Biochemist: The target is a gp53-like domain-containing protein from Bacteroides, possibly just one domain of it: MSTKNLSQNGYYKLPDGLLIQWGTGGNGVNQIVYFPTSFYNTSYVVVTTAISSVMNSIVKMINGKNISYFKVYSVGPTIEAGEIFGWIAIGRWK

The starting design is an 86-residue minibinder: SKSRVEKILEFLKAVFEVYESSDGAPTEEQVKELKKVLKEALGDYPEAVKEAEKLLEEARKSGGNAREKLAEVMAIAALALFEELS

Modelled complex:
């Protein structure tokens, strides 16, 4: 049976070993984002998207991966470069 | 039957499976199947479907950035997911 938490910061575990996690990052240029649950290894992919009213010119760079968190560095032309962002992470839990 | 959220997560799974294959470039048959699952998952978001279909074709045709195109498809699906969860 799948294990899931379908909240705003949540996860979806599939019996075949897939783990999808998602949430929002805090507001800041350098952040550590903690996953709701751990991945099996660091082979997961993280995709980010801007949620703020300043949608252009903001780039979130993944500059560190751990089974329990990822590190992000924000690049943009304004103070909003540290704006809240959405993320999704896809990998395996086994 | 599956909820909208679960359908989107299954689409993300399908895209990720192509993403983690050898070079990430989907075959023509994989694109056809992904488009079918995409329409089932994101049917309430027609502009997202159109953009994702374009990106899937670009990923198939891409020489060196197929994974980048698939990541953009995953980002589109993530936006739809966040909308459904709000």
């Amino acid at each position: 049976m799948s294990t899931k938490n379908l909240s705003q910061n949540g996860y979806y575990k599939l019996p075949d070993g897939l783990l999808i996690q998602w949430g929002t990052g805090g507001n800041g240029v350098n952040q550590i984002v903690y996953f709701p649950t751990s991945f099996y290894n660091t082979s997961y992919v993280v995709v980010t998207t801007a949620i703020s009213s300043v949608m252009n010119s903001i780039v979130k760079m993944i500059n560190g991966k751990n089974i329990s968190y990822f590190k992000v560095y924000s690049v943009g032309p304004t103070i909003e470069a540290g704006e809240i962002f959405g993320w999704i992470a896809i990998g395996r839990w086994k | 039957s599956k909820s909208r959220v679960e359908k989107i997560l299954e689409f993300l799974k399908a895209v990720f499976e192509v993403y983690e294959s050898s070079d990430g470039a989907p075959t023509e048959e994989q694109v056809k199947e992904l488009k079918k699952v995409l329409k089932e998952a994101l049917g309430d978001y027609p502009e997202a479907v159109k953009e994702a279909e374009k990106l899937l074709e670009e990923a198939r045709k891409s020489g060196g950035n197929a994974r980048e195109k698939l990541a953009e498809v995953m980002a589109i699906a993530a936006l739809a997911l966040f909308e459904e969860l709000s």

Where do they meet?

Structural biologist: Binder helices 1 and 4 lie across a largely hydrophobic face of the target's strands, including Ile20, Trp22, Val45, Val47, Ile88 and Ile90, with the charged Lys4 and Asp16 nearby. Every structure and effect on binding here is a prediction, presumably a reasonable guess, and none is a measurement.

Biochemist: In binder helix 1, Leu9 packs against target Tyr12, Ile20 and Trp22. What does L9R do?

Structural biologist: Predicted affinity decreases, and the binder has no reliable pose. That greasy patch probably cannot accommodate a charge.

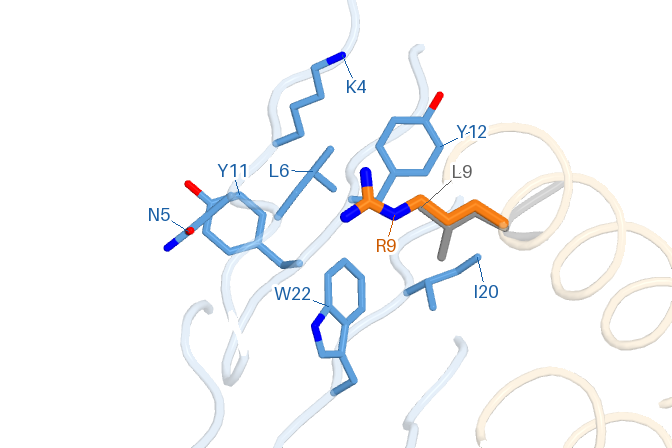
L9R overlaid on the baseline pose near target Tyr12, Ile20 and Trp22, with the old side chain gray, the new one orange and target residues blue. The close-ups each come from a single predicted structure, whose polar contacts are dashed; the text counts only contacts that most of the models share.

Biochemist: And L85V in helix 4, where the leucine touches target Trp22?

Structural biologist: It is computed to be unfavorable, again with uncertain docking. Valine is shorter and less suited to helices, and either could matter.

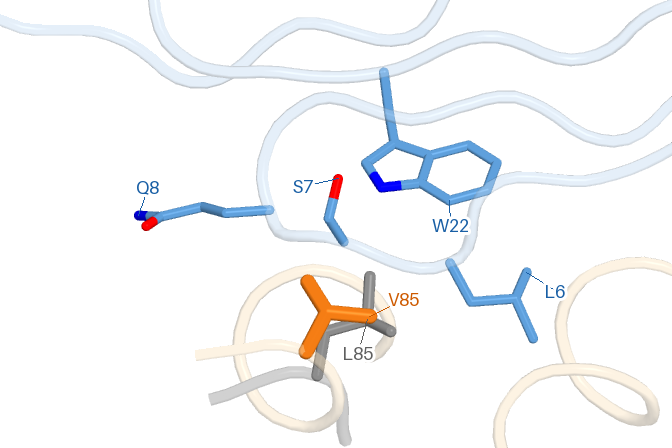
L85V with target Gln8 and Trp22.

Biochemist: Met74, also in helix 4, rests on target Val47. What about M74Y?

Structural biologist: Predicted affinity decreases sharply, and no convincing complex forms. A rigid ring may not fit where flexible methionine does.

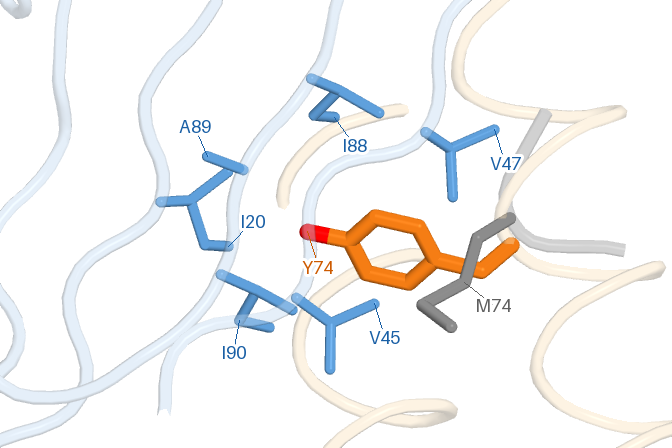
M74Y with target Val45, Val47, Ile88 and Ile90.

Biochemist: Suppose L9I and L85D come together, replacing two leucines that touch target Trp22.

Structural biologist: The pair is computed to be unfavorable and leaves the pose in doubt. Isoleucine changes the shape and aspartate adds charge beside a hydrophobic surface, but I can't separate their effects.

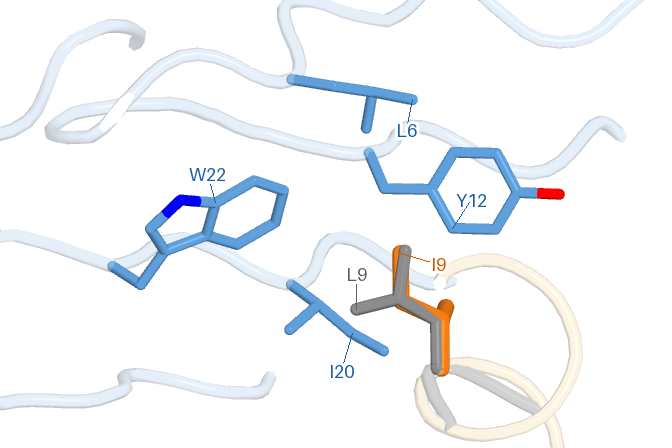
L9I overlaid on the baseline pose near target Tyr12, Ile20 and Trp22.

Biochemist: How about L9N with L85F, at those same two leucines?

Structural biologist: Predicted affinity decreases, with no dependable placement. Polar asparagine may suit the patch poorly, or phenylalanine may be too bulky.

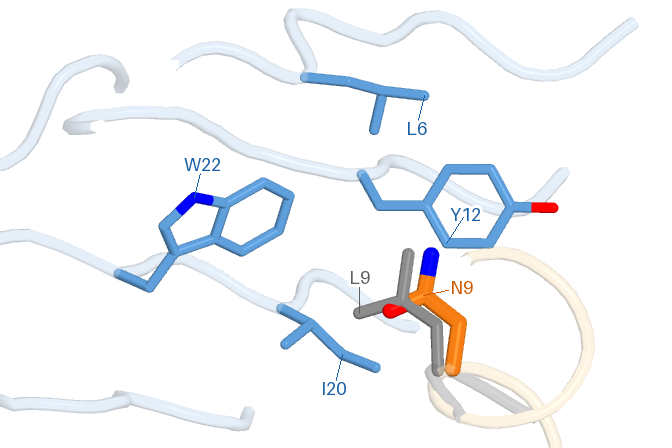
L9N overlaid on the baseline pose near target Tyr12, Ile20 and Trp22.

Biochemist: Binder Lys13 lies on target Leu14 and Leu18 and forms a salt bridge with Asp16. What if K13L accompanies L9V?

Structural biologist: That combination is computed to be unfavorable, and the docking is unresolved. Leucine cannot make the salt bridge and valine reaches less far than Leu9, so either could contribute.

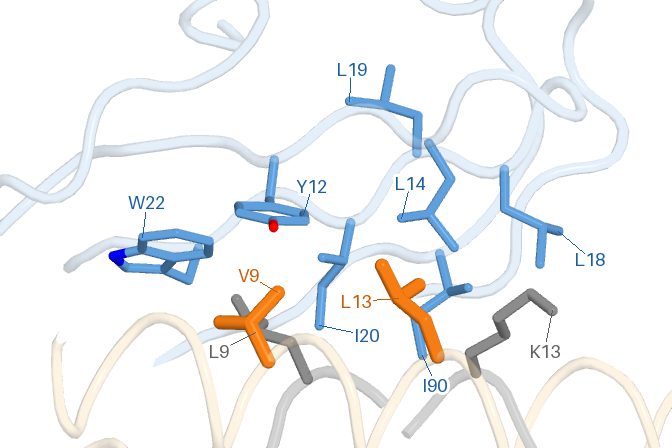
K13L and L9V with target Tyr12, Leu14, Leu18, Ile20 and Trp22.

Biochemist: Glu68 in helix 4 has no consistent contact with the target. What happens with E68A?

Structural biologist: Predicted affinity increases, and this mutant becomes the baseline. Ala68 makes no steady contact either, so the interface doesn't explain it. Alanine might stabilize the helix.

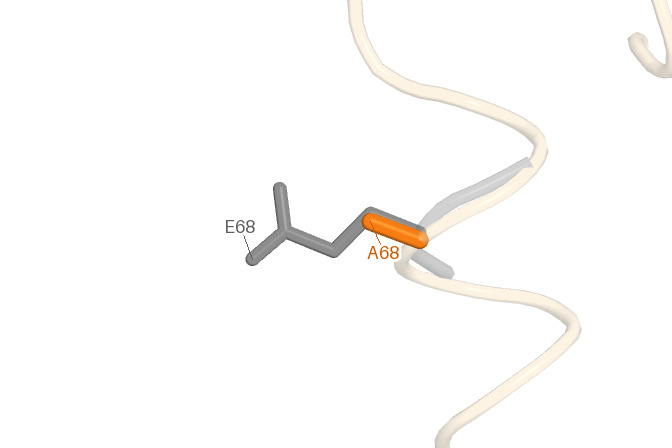
E68A, with no target residue close enough to be drawn.

Biochemist: Binder Leu12 sits against target Ile88 and Ile90. How does L12M fare?

Structural biologist: It is computed to be unfavorable. Methionine keeps Ile88 but trades Ile90 for Ile20, while binder Met74 shifts from target Val47 to Ile90. Branched leucine may fill this space more snugly.

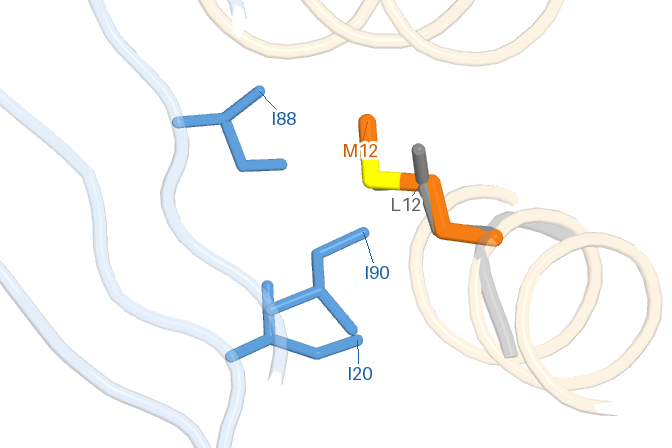
L12M with target Ile20, Ile88 and Ile90.

Biochemist: Binder Ala75 only grazes target Val47, Thr48 and Thr49. And A75V?

Structural biologist: Predicted affinity decreases. Valine grazes the same residues, so contacts offer no explanation, though its weaker helix preference might.

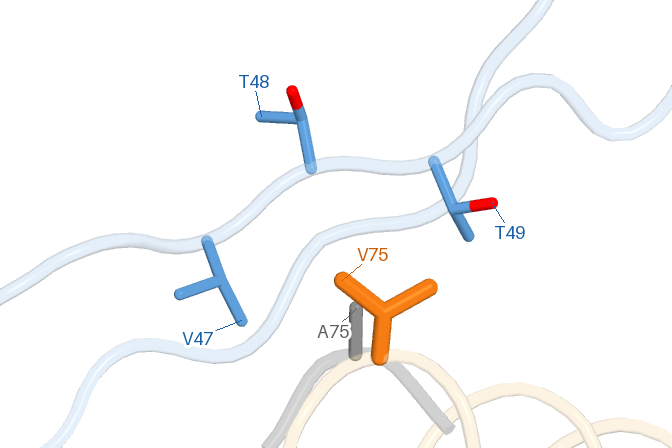
A75V with target Val47, Thr48 and Thr49.

Biochemist: Phe82 in helix 4 nestles against target Trp22, Gly86 and Trp87. What does F82Y do?

Structural biologist: It is computed to be strongly unfavorable. Tyrosine still packs on Trp22 and Gly86, and it hydrogen-bonds to the target backbone at Gly23 and Trp87. Those bonds may not repay the cost of burying a hydroxyl in a close-fitting site.

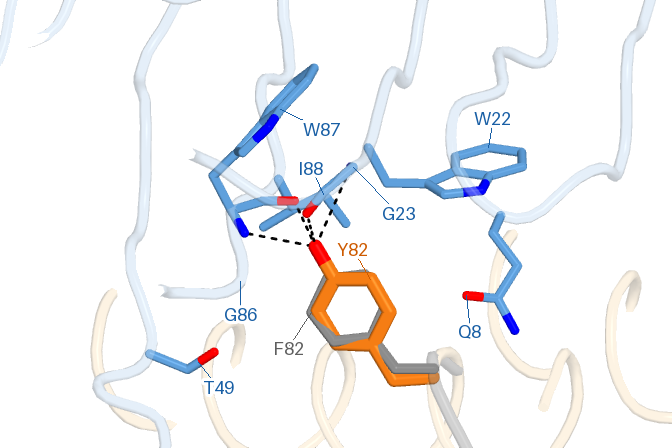
F82Y with target Trp22, Gly23, Gly86 and Trp87.

Biochemist: What about Y19F in helix 1, where the tyrosine leans on target Val45?

Structural biologist: Predicted affinity decreases. The ring still meets Val45, but binder Leu12 loses target Ile90. The packing may shift subtly, though the hydroxyl's role is unclear.

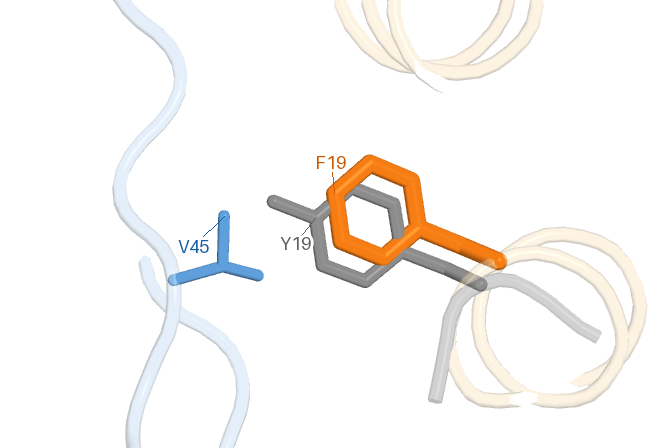
Y19F with target Val45.

Biochemist: Binder Leu81 touches target Trp22. What is the effect of L81F?

Structural biologist: It is computed to be favorable and joins E68A in the baseline. Phenylalanine spans Trp22 and Ile88, plausibly covering more hydrophobic surface. Binder Glu20 gains a salt bridge with target Arg92, Met74 moves from target Val47 to Val45 and Ile90, and Val5 loses target Leu6.

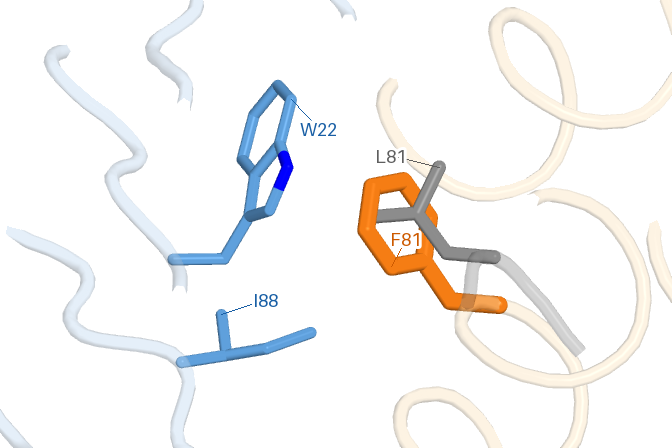
L81F with target Trp22 and Ile88.

Biochemist: Binder Phe82 now contacts target Trp22, Thr49, Gly86, Trp87 and Ile88. How about F82M?

Structural biologist: There is a large decrease in predicted affinity. Methionine retains only Ile88, and binder Leu9, Leu12 and Phe81 each lose a contact. The flat ring seems to seat the surrounding interface too.

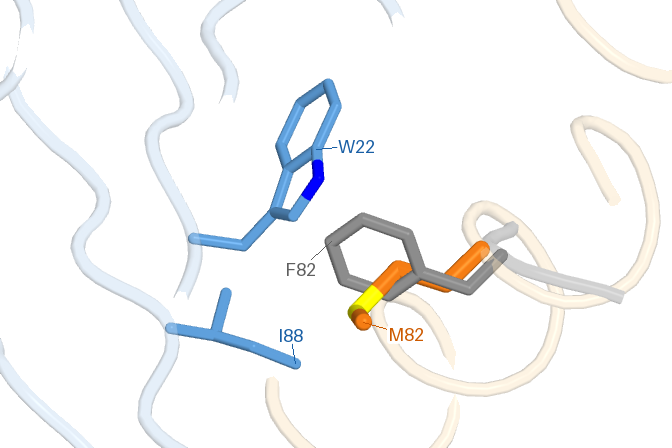
F82M with target Trp22 and Ile88, the old binder overlaid on the new pose.

Biochemist: In helix 4, Ala71 just brushes target Val47, and Leu79 brushes Thr49 and Ala50. What do A71K and L79N do together?

Structural biologist: Predicted affinity increases, and both enter the baseline. Lys71 packs on Val45 and Val47, presumably through its hydrocarbon stem, and Asn79 hydrogen-bonds to Thr49. Binder Glu6 picks up target Leu6, while Leu85 leaves target Trp22. Either mutation, or both, could supply the gain.

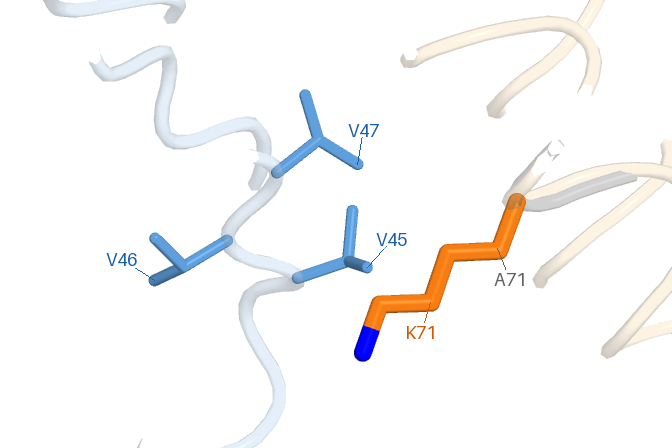
A71K with target Val45, Val46 and Val47.

Biochemist: Binder Glu20 pairs with target Arg92. What about E20D?

Structural biologist: Predicted affinity is essentially unchanged, so the baseline keeps glutamate. The shorter aspartate loses the salt bridge, which suggests that pairing contributes little.

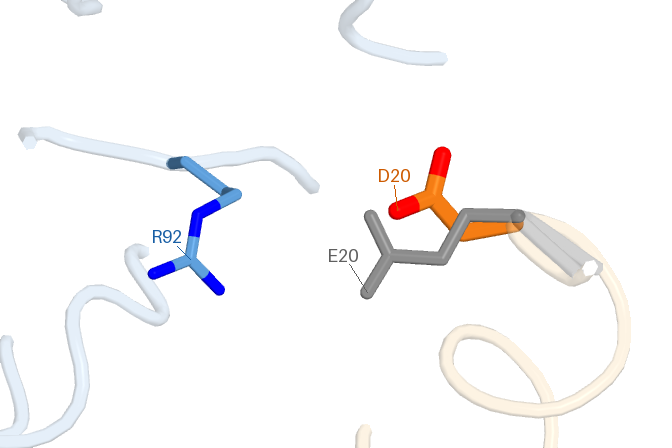
E20D with target Arg92.

Biochemist: And F81L, restoring leucine where the ring spans target Trp22 and Ile88?

Structural biologist: It is computed to be about neutral, and Phe81 stays. Binder positions 81 and 82 both lose Ile88, among other losses, but Val5, Asn79 and Leu85 gain packing on target Leu6, Thr49 and Trp22, respectively. These may compensate, so phenylalanine's advantage seems to depend on context.

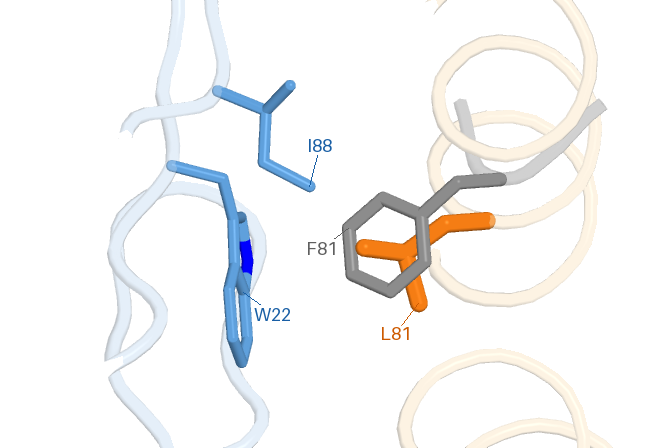
F81L with target Trp22 and Ile88.

Biochemist: Binder Ala78 sits against target Ile88. What does A78W do?

Structural biologist: Predicted affinity decreases. Tryptophan adds target Trp22, Thr49, Gly86 and Trp87, yet binder Leu12 and Phe81 both lose Ile88. It probably crowds a surface that Phe82 already covers.

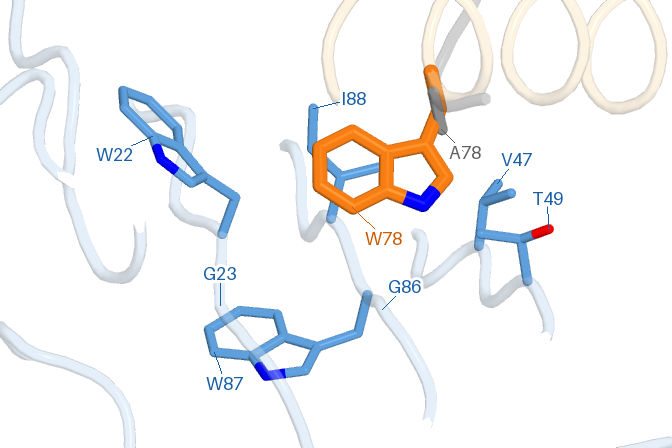
A78W with target Trp22, Thr49, Gly86, Trp87 and Ile88.

Biochemist: Consider L9N with F82W. Leu9 still meets target Tyr12, Ile20 and Trp22, and Phe82 covers Trp22, Gly23, Thr49 and Gly86 through Ile88.

Structural biologist: Together they are computed to be highly unfavorable. Asn9 keeps only Ile20. Trp82 reaches target Leu6 and Thr24 but loses Trp87, and binder Leu85 loses its packing and backbone hydrogen bond with target Gln8. Lost hydrophobic cover and an oversized ring are both plausible causes.

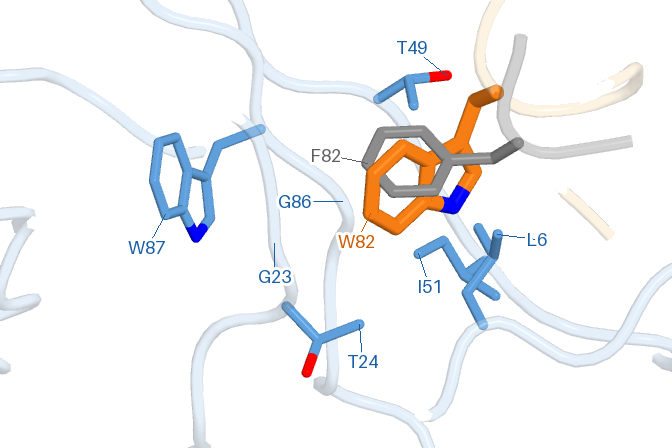
F82W with target Leu6, Gly23, Thr24, Thr49, Gly86 and Trp87.

Biochemist: Which design comes out best overall?

Structural biologist: The one carrying E68A, A71K, L79N and L81F, with a confidently modelled interface and predicted affinity far above the start: SKSRVEKILEFLKAVFEVYESSDGAPTEEQVKELKKVLKEALGDYPEAVKEAEKLLEEARKSGGNARAKLKEVMAIAANAFFEELS

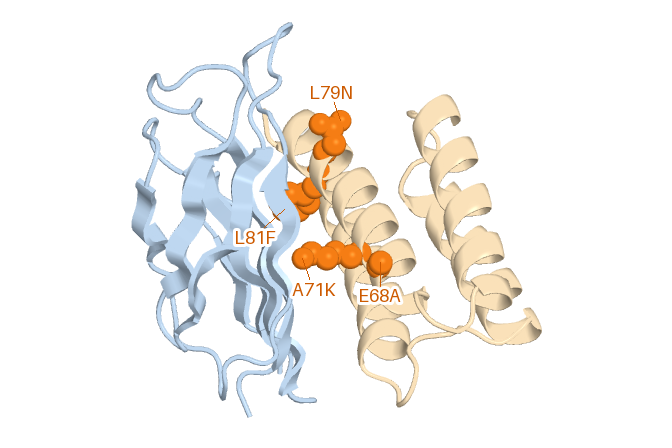
The final complex, target pale blue and binder pale orange, with side chains that differ from the start as orange spheres.

Biochemist: So what does this target want from a binder?

Structural biologist: The predictions favor close hydrophobic packing around target Trp22, Ile88 and Ile90. On the binder, that means phenylalanine at 82, leucine at 9 and 12, methionine at 74, and phenylalanine or leucine at 81. Phe16 also covers this face, though its importance is untested. They favor keeping Tyr19 and Leu85, and small alanines at 75 and 78.

Polar groups appear to suit the margins: Lys13 beside target Asp16, and Lys71 with Asn79 along target Val45 to Thr49. The salt bridge to target Arg92 looks dispensable, and alanine is preferred to glutamate at binder position 68, away from the interface.

They argue against a charge at binder position 9, bulky rings at 74 or 78, and tyrosine or methionine at 82. Extra contacts or hydrogen bonds do not by themselves raise predicted affinity, probably because a side chain must also fit without displacing its neighbors.